Substitutions in a minibinder against a HicA family toxin

The target is a HicA family toxin from a type II toxin-antitoxin system.

Target sequence: MPRGTFSGRDVVKVLVNVGGFEWRRTTGDHAQLYYQHPTNESDRRHVTVPLHDELKTGTLRSIADDAGANDFAAFCEWLDRNS

Starting binder sequence: GSRAVARIFLRLLARARERRDPEARARARRESADYFLRRAAGLDFGELLAAAAVLEYGGQIPELIEVLRRGRAGQSDPSDRAFFQKLIEILRRQ

Co-folded model of the target and the binder:
Amino acid sequence: MPRGTFSGRDVVKVLVNVGGFEWRRTTGDHAQLYYQHPTNESDRRHVTVPLHDELKTGTLRSIADDAGANDFAAFCEWLDRNS
Amino acid sequence: GSRAVARIFLRLLARARERRDPEARARARRESADYFLRRAAGLDFGELLAAAAVLEYGGQIPELIEVLRRGRAGQSDPSDRAFFQKLIEILRRQ
Repeated sequence: MPRGTFSGRDVVKVLVNVGGFEWRRTTGDHAQLYYQHPTNESDRRHVTVPLHDELKTGTLRSIADDAGANDFAAFCEWLDRNS
Repeated sequence: GSRAVARIFLRLLARARERRDPEARARARRESADYFLRRAAGLDFGELLAAAAVLEYGGQIPELIEVLRRGRAGQSDPSDRAFFQKLIEILRRQ
């Protein structure tokens, strides 16, 4: 079964290593990530990830939405496969 | 540990900025760079990322790149090394 909980470290690492996001800065306990779609200049995404050991589900849903995921369960499965 | 030290340096830098105290800022910048450069190769993933946050906040880009370079070399997990290599590449483009 796919994991239902993830650390901020896991999410940041997958978004950067696999998701094409770039680290812009880390402020306090939050990483700020940026994505520019390679061919669609208007498709730019900003994601802030709390660097907690266990992210609350609502926080993870917000991250998924900001990252451009259309399906939260698929986003979690993607994180699980790549972490 | 070094994550707690990073939080302390962030507070010192933030307070120096708020109080417009350039000597306090200079001390915090020197001390944080010295601390993290000495320890970079032994930092785990979370500690290295916290060190990066401190040095970025202080505007210490050359020291940040070196801490990341040394710290990346100390990571045993290939995905952790890849992550920090991407951070170094981003910083060098700026």

All structures and binding outcomes described here are computed predictions, and none has been measured.

Introduced into the starting binder in round 1, L49F and A82G give a predicted affinity that is conserved. Leu49, on binder helix 3, only grazes target Thr26 and Leu51, whereas the larger Phe49 rests against target Arg9, Val12 and Leu51. Position 82, on helix 5, still just brushes target Asn17. Other contacts form, but binder Ala53 leaves target Thr26, so gains and losses may cancel. The starting binder remains the reference, the best design so far, on which each round builds.

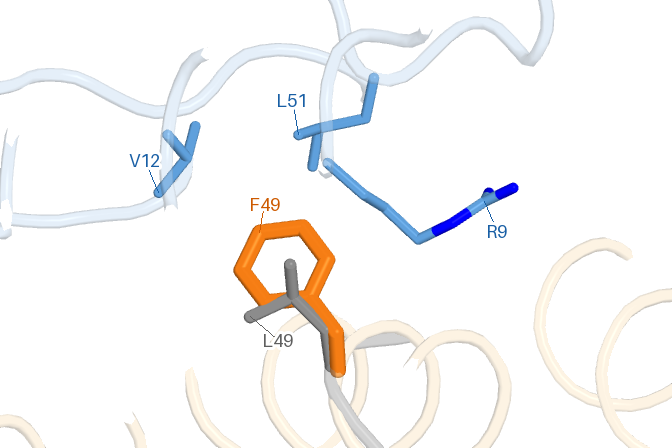
L49F beside target Arg9, Val12 and Leu51, with the old binder laid onto the new pose, the old side chain gray, the new one orange and target residues blue. Only one of the repeated predictions is pictured each time, with dashes for its possible hydrogen bonds; the discussion ignores those that don't recur across predictions.

In round 2, the A53T and F83N mutant honestly looks like a large step backward in predicted binding. In the reference, Phe83 on helix 5 lies against target Val12, Lys13 and Val16, and Ala53 on helix 3 meets target Thr26. The mutant cannot be placed reliably. A small polar asparagine probably covers the greasy valine patch poorly, though Thr53 may share the blame.

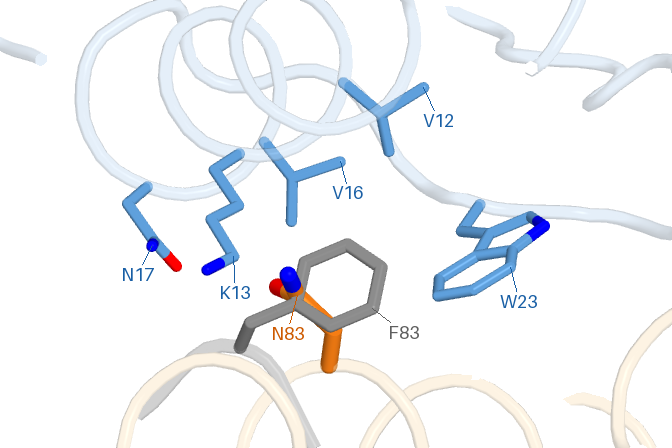
F83N with target Val12, Lys13, Val16, Asn17 and Trp23.

Swapped into the reference in round 3, A82Y and R93K impair modelled binding. On binder helix 5, Tyr82 makes fuller contact with target Asn17 than alanine does, but Lys93 fails to keep the arginine's salt bridge to target Glu22. Losing that charge pair may outweigh the added packing.

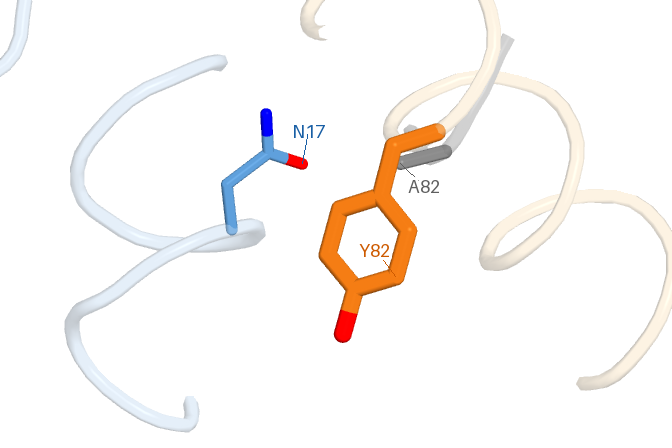
A82Y next to target Asn17.

Predicted affinity after D44S, A52V and A53E in round 4 stands level with that of the reference. On helix 3, Val52 picks up target Trp23, while Glu53 lies along target Thr26 and Thr27 and hydrogen bonds to the Gly28 backbone. Binder loop position 44 has no lasting contact either way. The contacts do not explain why this broader footprint brings no gain.

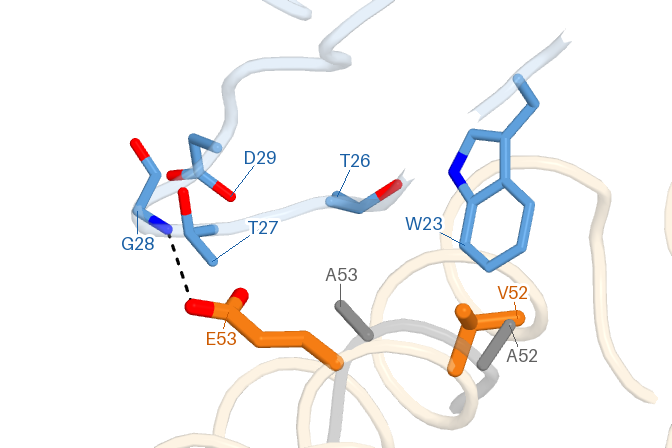
A53E and A52V with target Trp23 and Thr26 to Asp29.

Introduced in round 5, A53H and E56Q leave the computed affinity about the same. On helix 3, His53 hydrogen bonds to the backbone of target Thr26, and Gln56 to that of target Arg24 while staying against Trp23. Such bonds may do little more than replace those made with water.

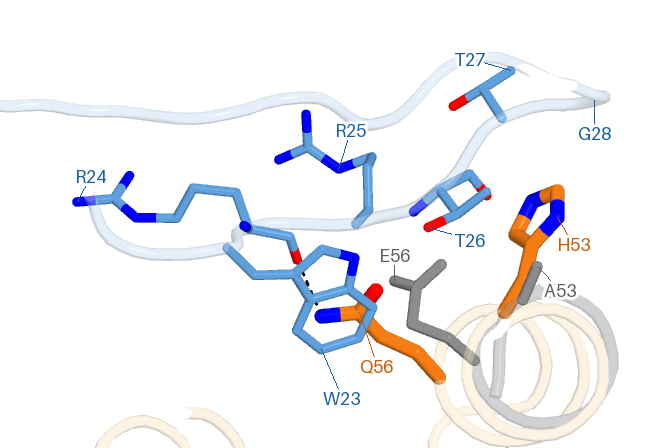
E56Q and A53H along target Trp23 to Gly28.

The D80R and F83L mutant of round 6 looks like a major setback in the prediction, and its placement is uncertain. Binder Asp80, on helix 5, normally forms salt bridges with target Arg9 and Lys13, which would likely repel an arginine. Leucine also removes the Phe83 ring, so the two costs cannot be separated.

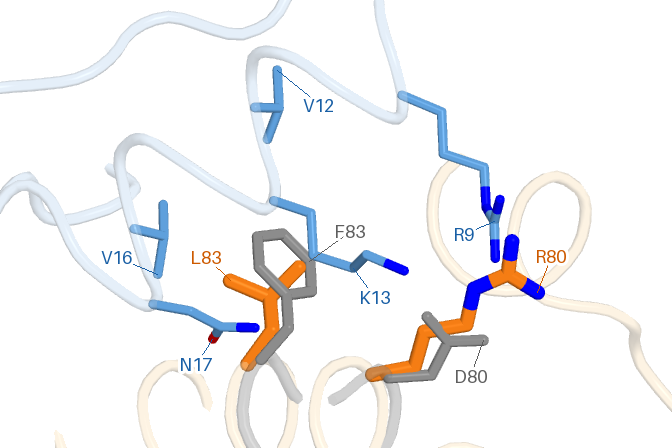
F83L and D80R with target Arg9, Val12, Lys13, Val16 and Asn17.

Swapped into the reference in round 7, R17E, S32A and A41S do not appreciably alter predicted binding. These positions on binder helices 1 and 2 make no persistent target contact before or after, which probably explains their tolerance.

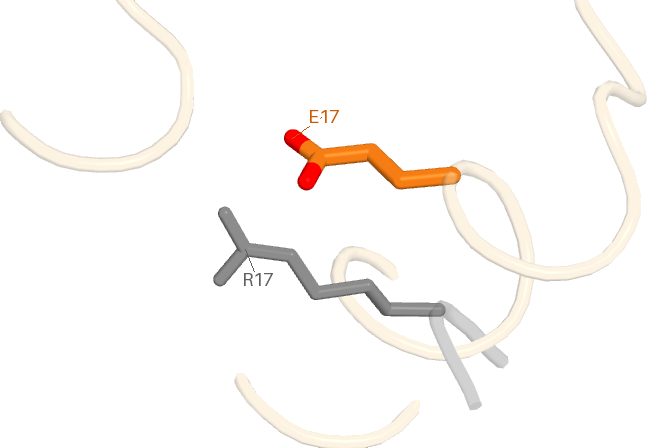
Binder substitution R17E, with no target residue near enough to draw.

Modelled affinity after A82D and F83Y in round 8 stands far below that of the reference, and no dependable complex emerges. Tyrosine keeps the ring but adds a hydroxyl, which may be hard to accommodate near target Val12 and Val16. The new charge at binder position 82 could also contribute.

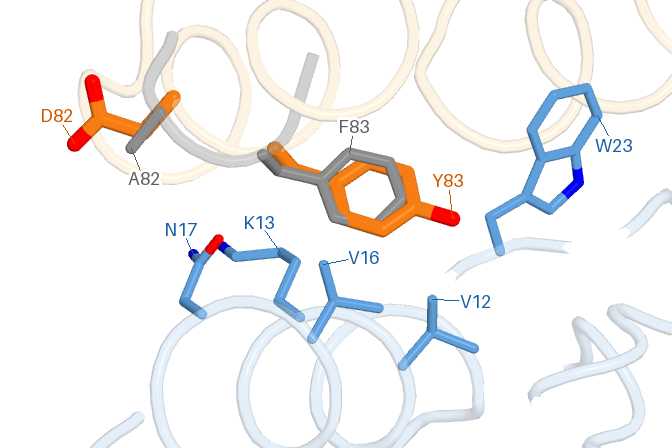
F83Y and A82D with target Val12, Lys13, Val16, Asn17 and Trp23.

Introduced in round 9, R3L, F45E and L49Y give a predicted affinity that is compromised. Binder Phe45, on helix 3, lies against target Arg9 and Lys13, while Leu49 is marginal and Arg3 has no stable contact. Glutamate would complement those target charges but offers their long hydrocarbon stems little surface. This reading is tentative, since the mutant has no trustworthy pose.

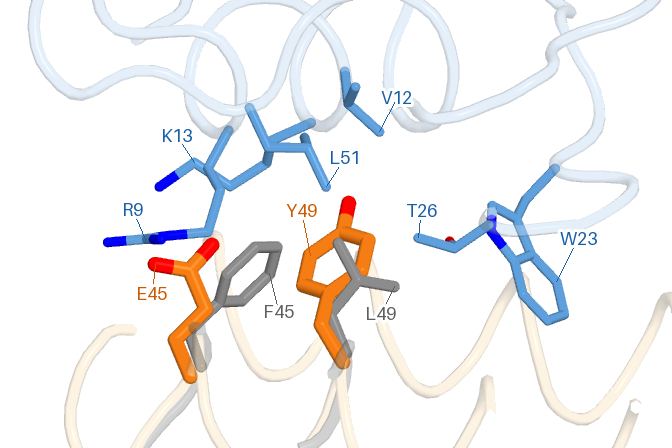
L49Y and F45E with target Arg9, Val12, Lys13, Trp23, Thr26 and Leu51.

In round 10, the A53E, E56H and A82R mutant looks like an improvement in predicted binding. Glu53 reaches past target Thr26 to Thr27 and the Gly28 backbone, His56 keeps the contact with target Trp23, and Arg82 settles against target Asn17. Similar contacts at positions 53 and 82 appear without a net gain in rounds 4 and 3, so no single substitution can take the credit. All three enter the reference.

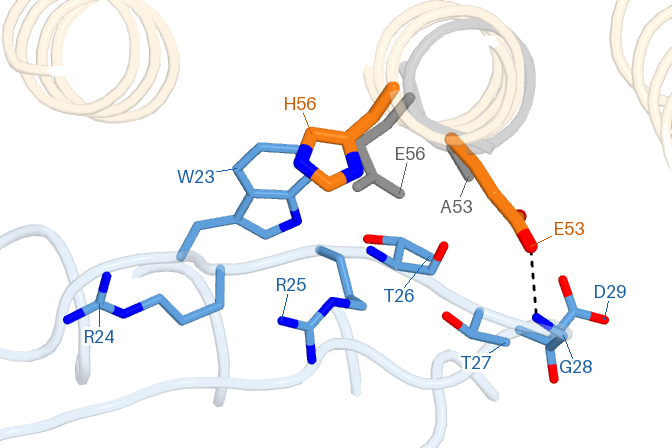
E56H and A53E along target Trp23 to Asp29.

Swapped into this reference in round 11, F45W and R93K boost computed binding. Trp45 meets target Arg9 and Lys13 as phenylalanine does, while Lys93 trades the salt bridge with target Glu22 for a glancing touch. The broader, electron-rich indole plausibly suits the two cationic side chains better, although it is not tested alone. Both substitutions carry forward.

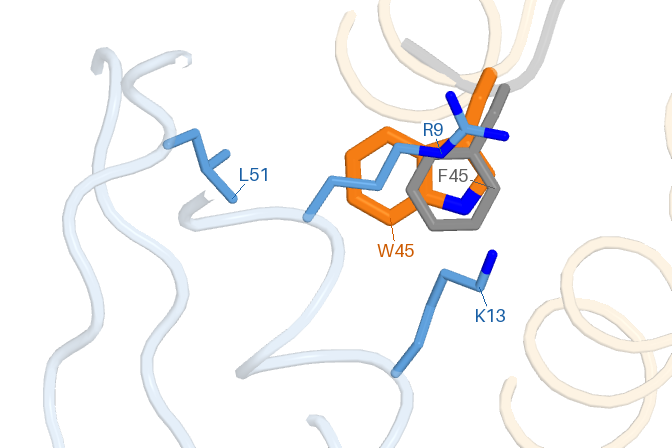
F45W with target Arg9, Lys13 and Leu51.

Predicted affinity after E53N and S79D in round 12 stands above that of the reference. The shorter Asn53 gives up target Thr27 and Gly28, instead touching Trp23 and hydrogen bonding to the Thr26 backbone. Asp79, on helix 5, loses the serine's hydrogen bond to target Lys13 but keeps a backbone bond to Asn17. Binder Trp45 gains target Val12, and binder Leu49 shifts from target Leu51 to Trp23 as binder His56 lets go of it. The benefit may come from this overall reseating, and the mutant becomes the reference.

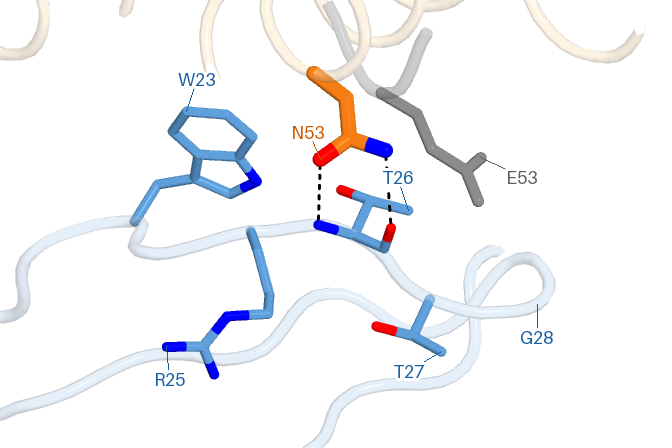
E53N with target Trp23 and Arg25 to Gly28.

Introduced in round 13, D79E and F83P give an expected affinity that is severely compromised, with no reliable binding geometry. Both reference residues make backbone hydrogen bonds to target Asn17. Proline removes the aromatic packing and probably distorts helix 5 as well, leaving the effect of Glu79 unknown.

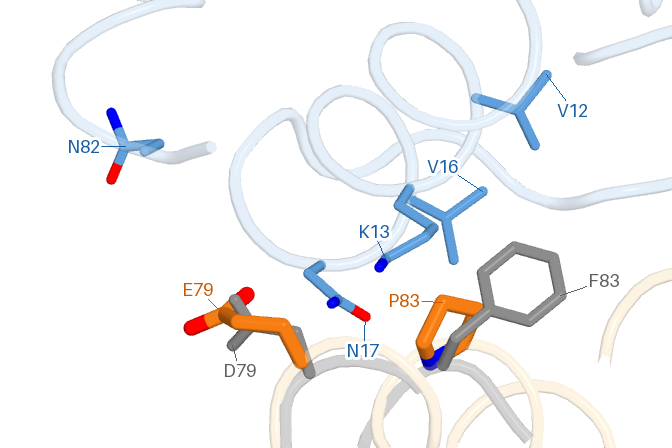
F83P and D79E with the target's Val12, Lys13, Val16, Asn17 and Asn82.

The L49V and F83V mutant of round 14 looks like a step backward in modelled binding. Val49 retains the contact with target Trp23. Val83 touches target Lys13, Val16 and Trp23, but loses Val12 and the backbone bond to Asn17, and binder Trp45 slips off target Val12 and Lys13. The smaller side chains seem to seat the binder less snugly.

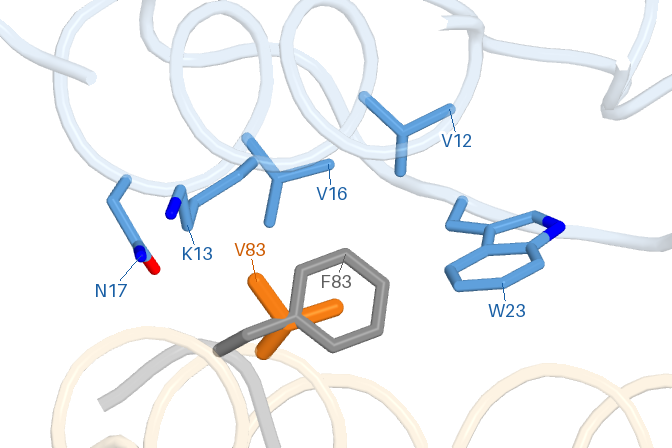
F83V with target Val12, Lys13, Val16, Asn17 and Trp23.

Swapped into the reference in round 15, F83I and K86L sharply impair predicted binding and leave the pose unresolved. Binder Lys86 ordinarily lies across target Val16 and Asn17, one helical turn from Phe83. Both replacements are hydrophobic, which suggests that this patch needs a particular shape as well as a greasy surface.

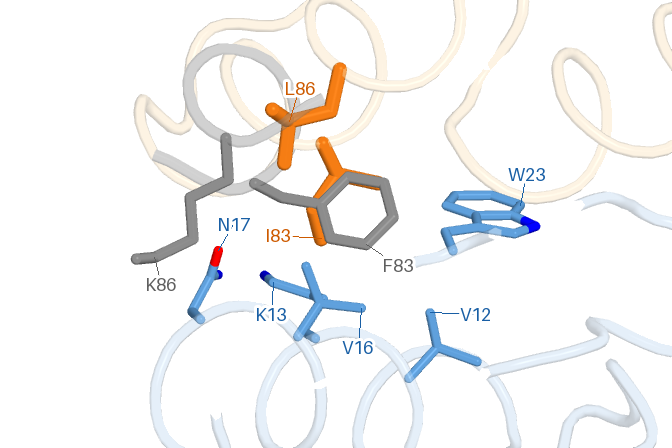
F83I and K86L with target Val12, Lys13, Val16, Asn17 and Trp23.

Computed affinity after W45F and G74A in round 16 stands far below that of the reference. Phe45 keeps target Arg9 and Lys13 but no longer reaches Val12, consistent with the advantage for tryptophan suggested by round 11. Binder position 74, on helix 4, has no lasting target contact, though replacing its glycine could strain the fold.

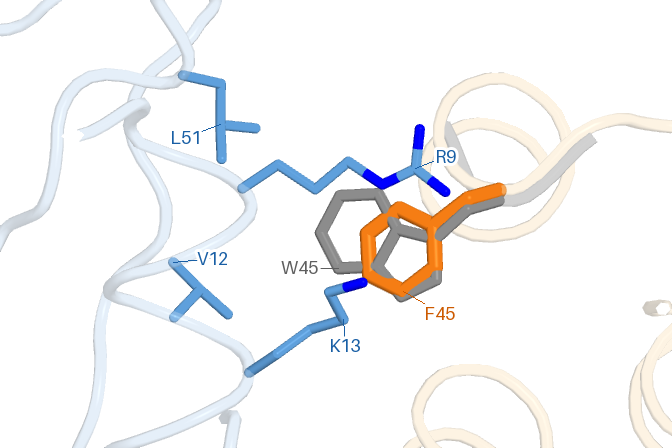
W45F with target Arg9, Val12, Lys13 and Leu51.

Introduced in round 17, W45R and R82H give a predicted affinity that is greatly reduced, and the binder has no well-defined placement. Arg45 would put a positive charge where the indole meets target Arg9 and Lys13, making repulsion a likely cause. His82 may also disturb the packing against target Asn17.

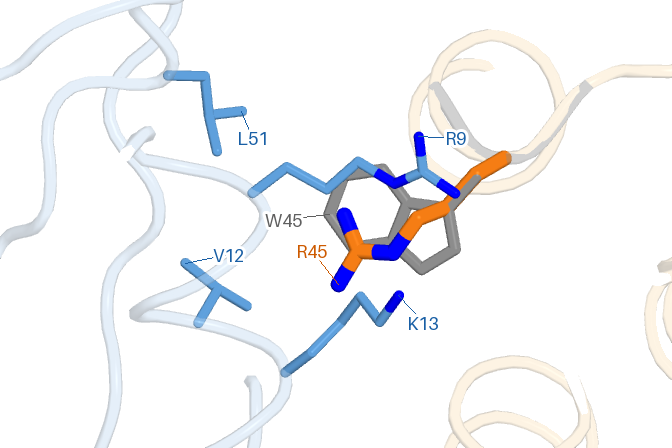
W45R with target Arg9, Val12, Lys13 and Leu51.

In round 18, the N53Q and F83W mutant looks like a large step backward in predicted binding. Without a credible pose, the reasons are conjecture: tryptophan may be too bulky for the space by target Val12 and Val16, and the longer glutamine may miss the hydrogen bond to the target Thr26 backbone.

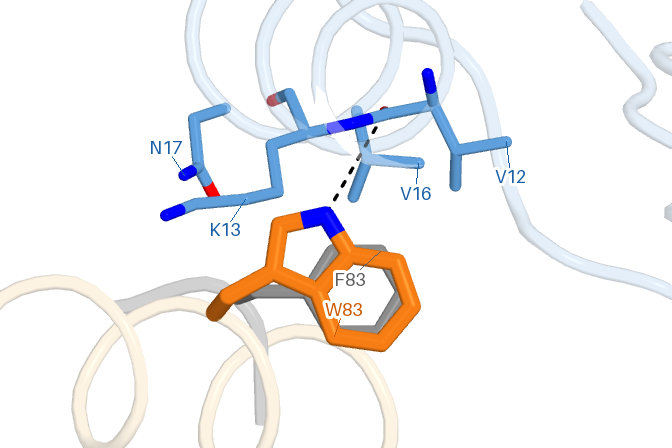
F83W with target Val12, Lys13, Val16 and Asn17.

The best design overall comes from round 12 and differs from the start by F45W, A53N, E56H, S79D, A82R and R93K. Its interface is modelled with confidence, and its predicted binding is far better than that of the starting binder.

Final binder sequence: GSRAVARIFLRLLARARERRDPEARARARRESADYFLRRAAGLDWGELLAAANVLHYGGQIPELIEVLRRGRAGQSDPDDRRFFQKLIEILRKQ

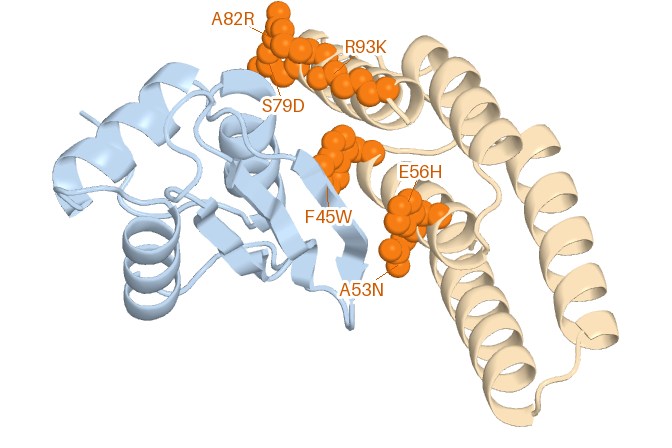
The whole final complex, with the target pale blue, the binder pale orange and side chains that differ from the start as orange spheres.

The predictions favor a binder with two aromatic anchors against the target helix that carries Arg9, Val12, Lys13 and Val16. Binder position 45 does best with tryptophan, and position 83 with phenylalanine. Every variant replacing Phe83 fares worse, whether with Asn, Leu, Tyr, Pro, Val, Ile or Trp, although each also carries a second substitution.

Around these anchors, the favored design has acidic binder residues facing the target's positive charges: Asp77 pairs with Lys13, and Asp80 with Arg9 and Lys13. Binder Leu49, Asn53 and Leu87 gather around target Trp23, with the short polar Asn53 also bonding to the Thr26 backbone. Binder Asp79, Arg82 and Lys86 line target Asn17, binder Ile90 rests on target Glu22, and binder Arg7 forms a salt bridge with target Asp29. Several of these supporting positions are never varied, so their importance is inferred from the modelled structure alone.

The predictions argue against a charged residue at binder position 45, a positive charge at 80, and any change of size or polarity at 83. Extra contacts along the target strand around Trp23 and Thr26 do not by themselves ensure better predicted binding.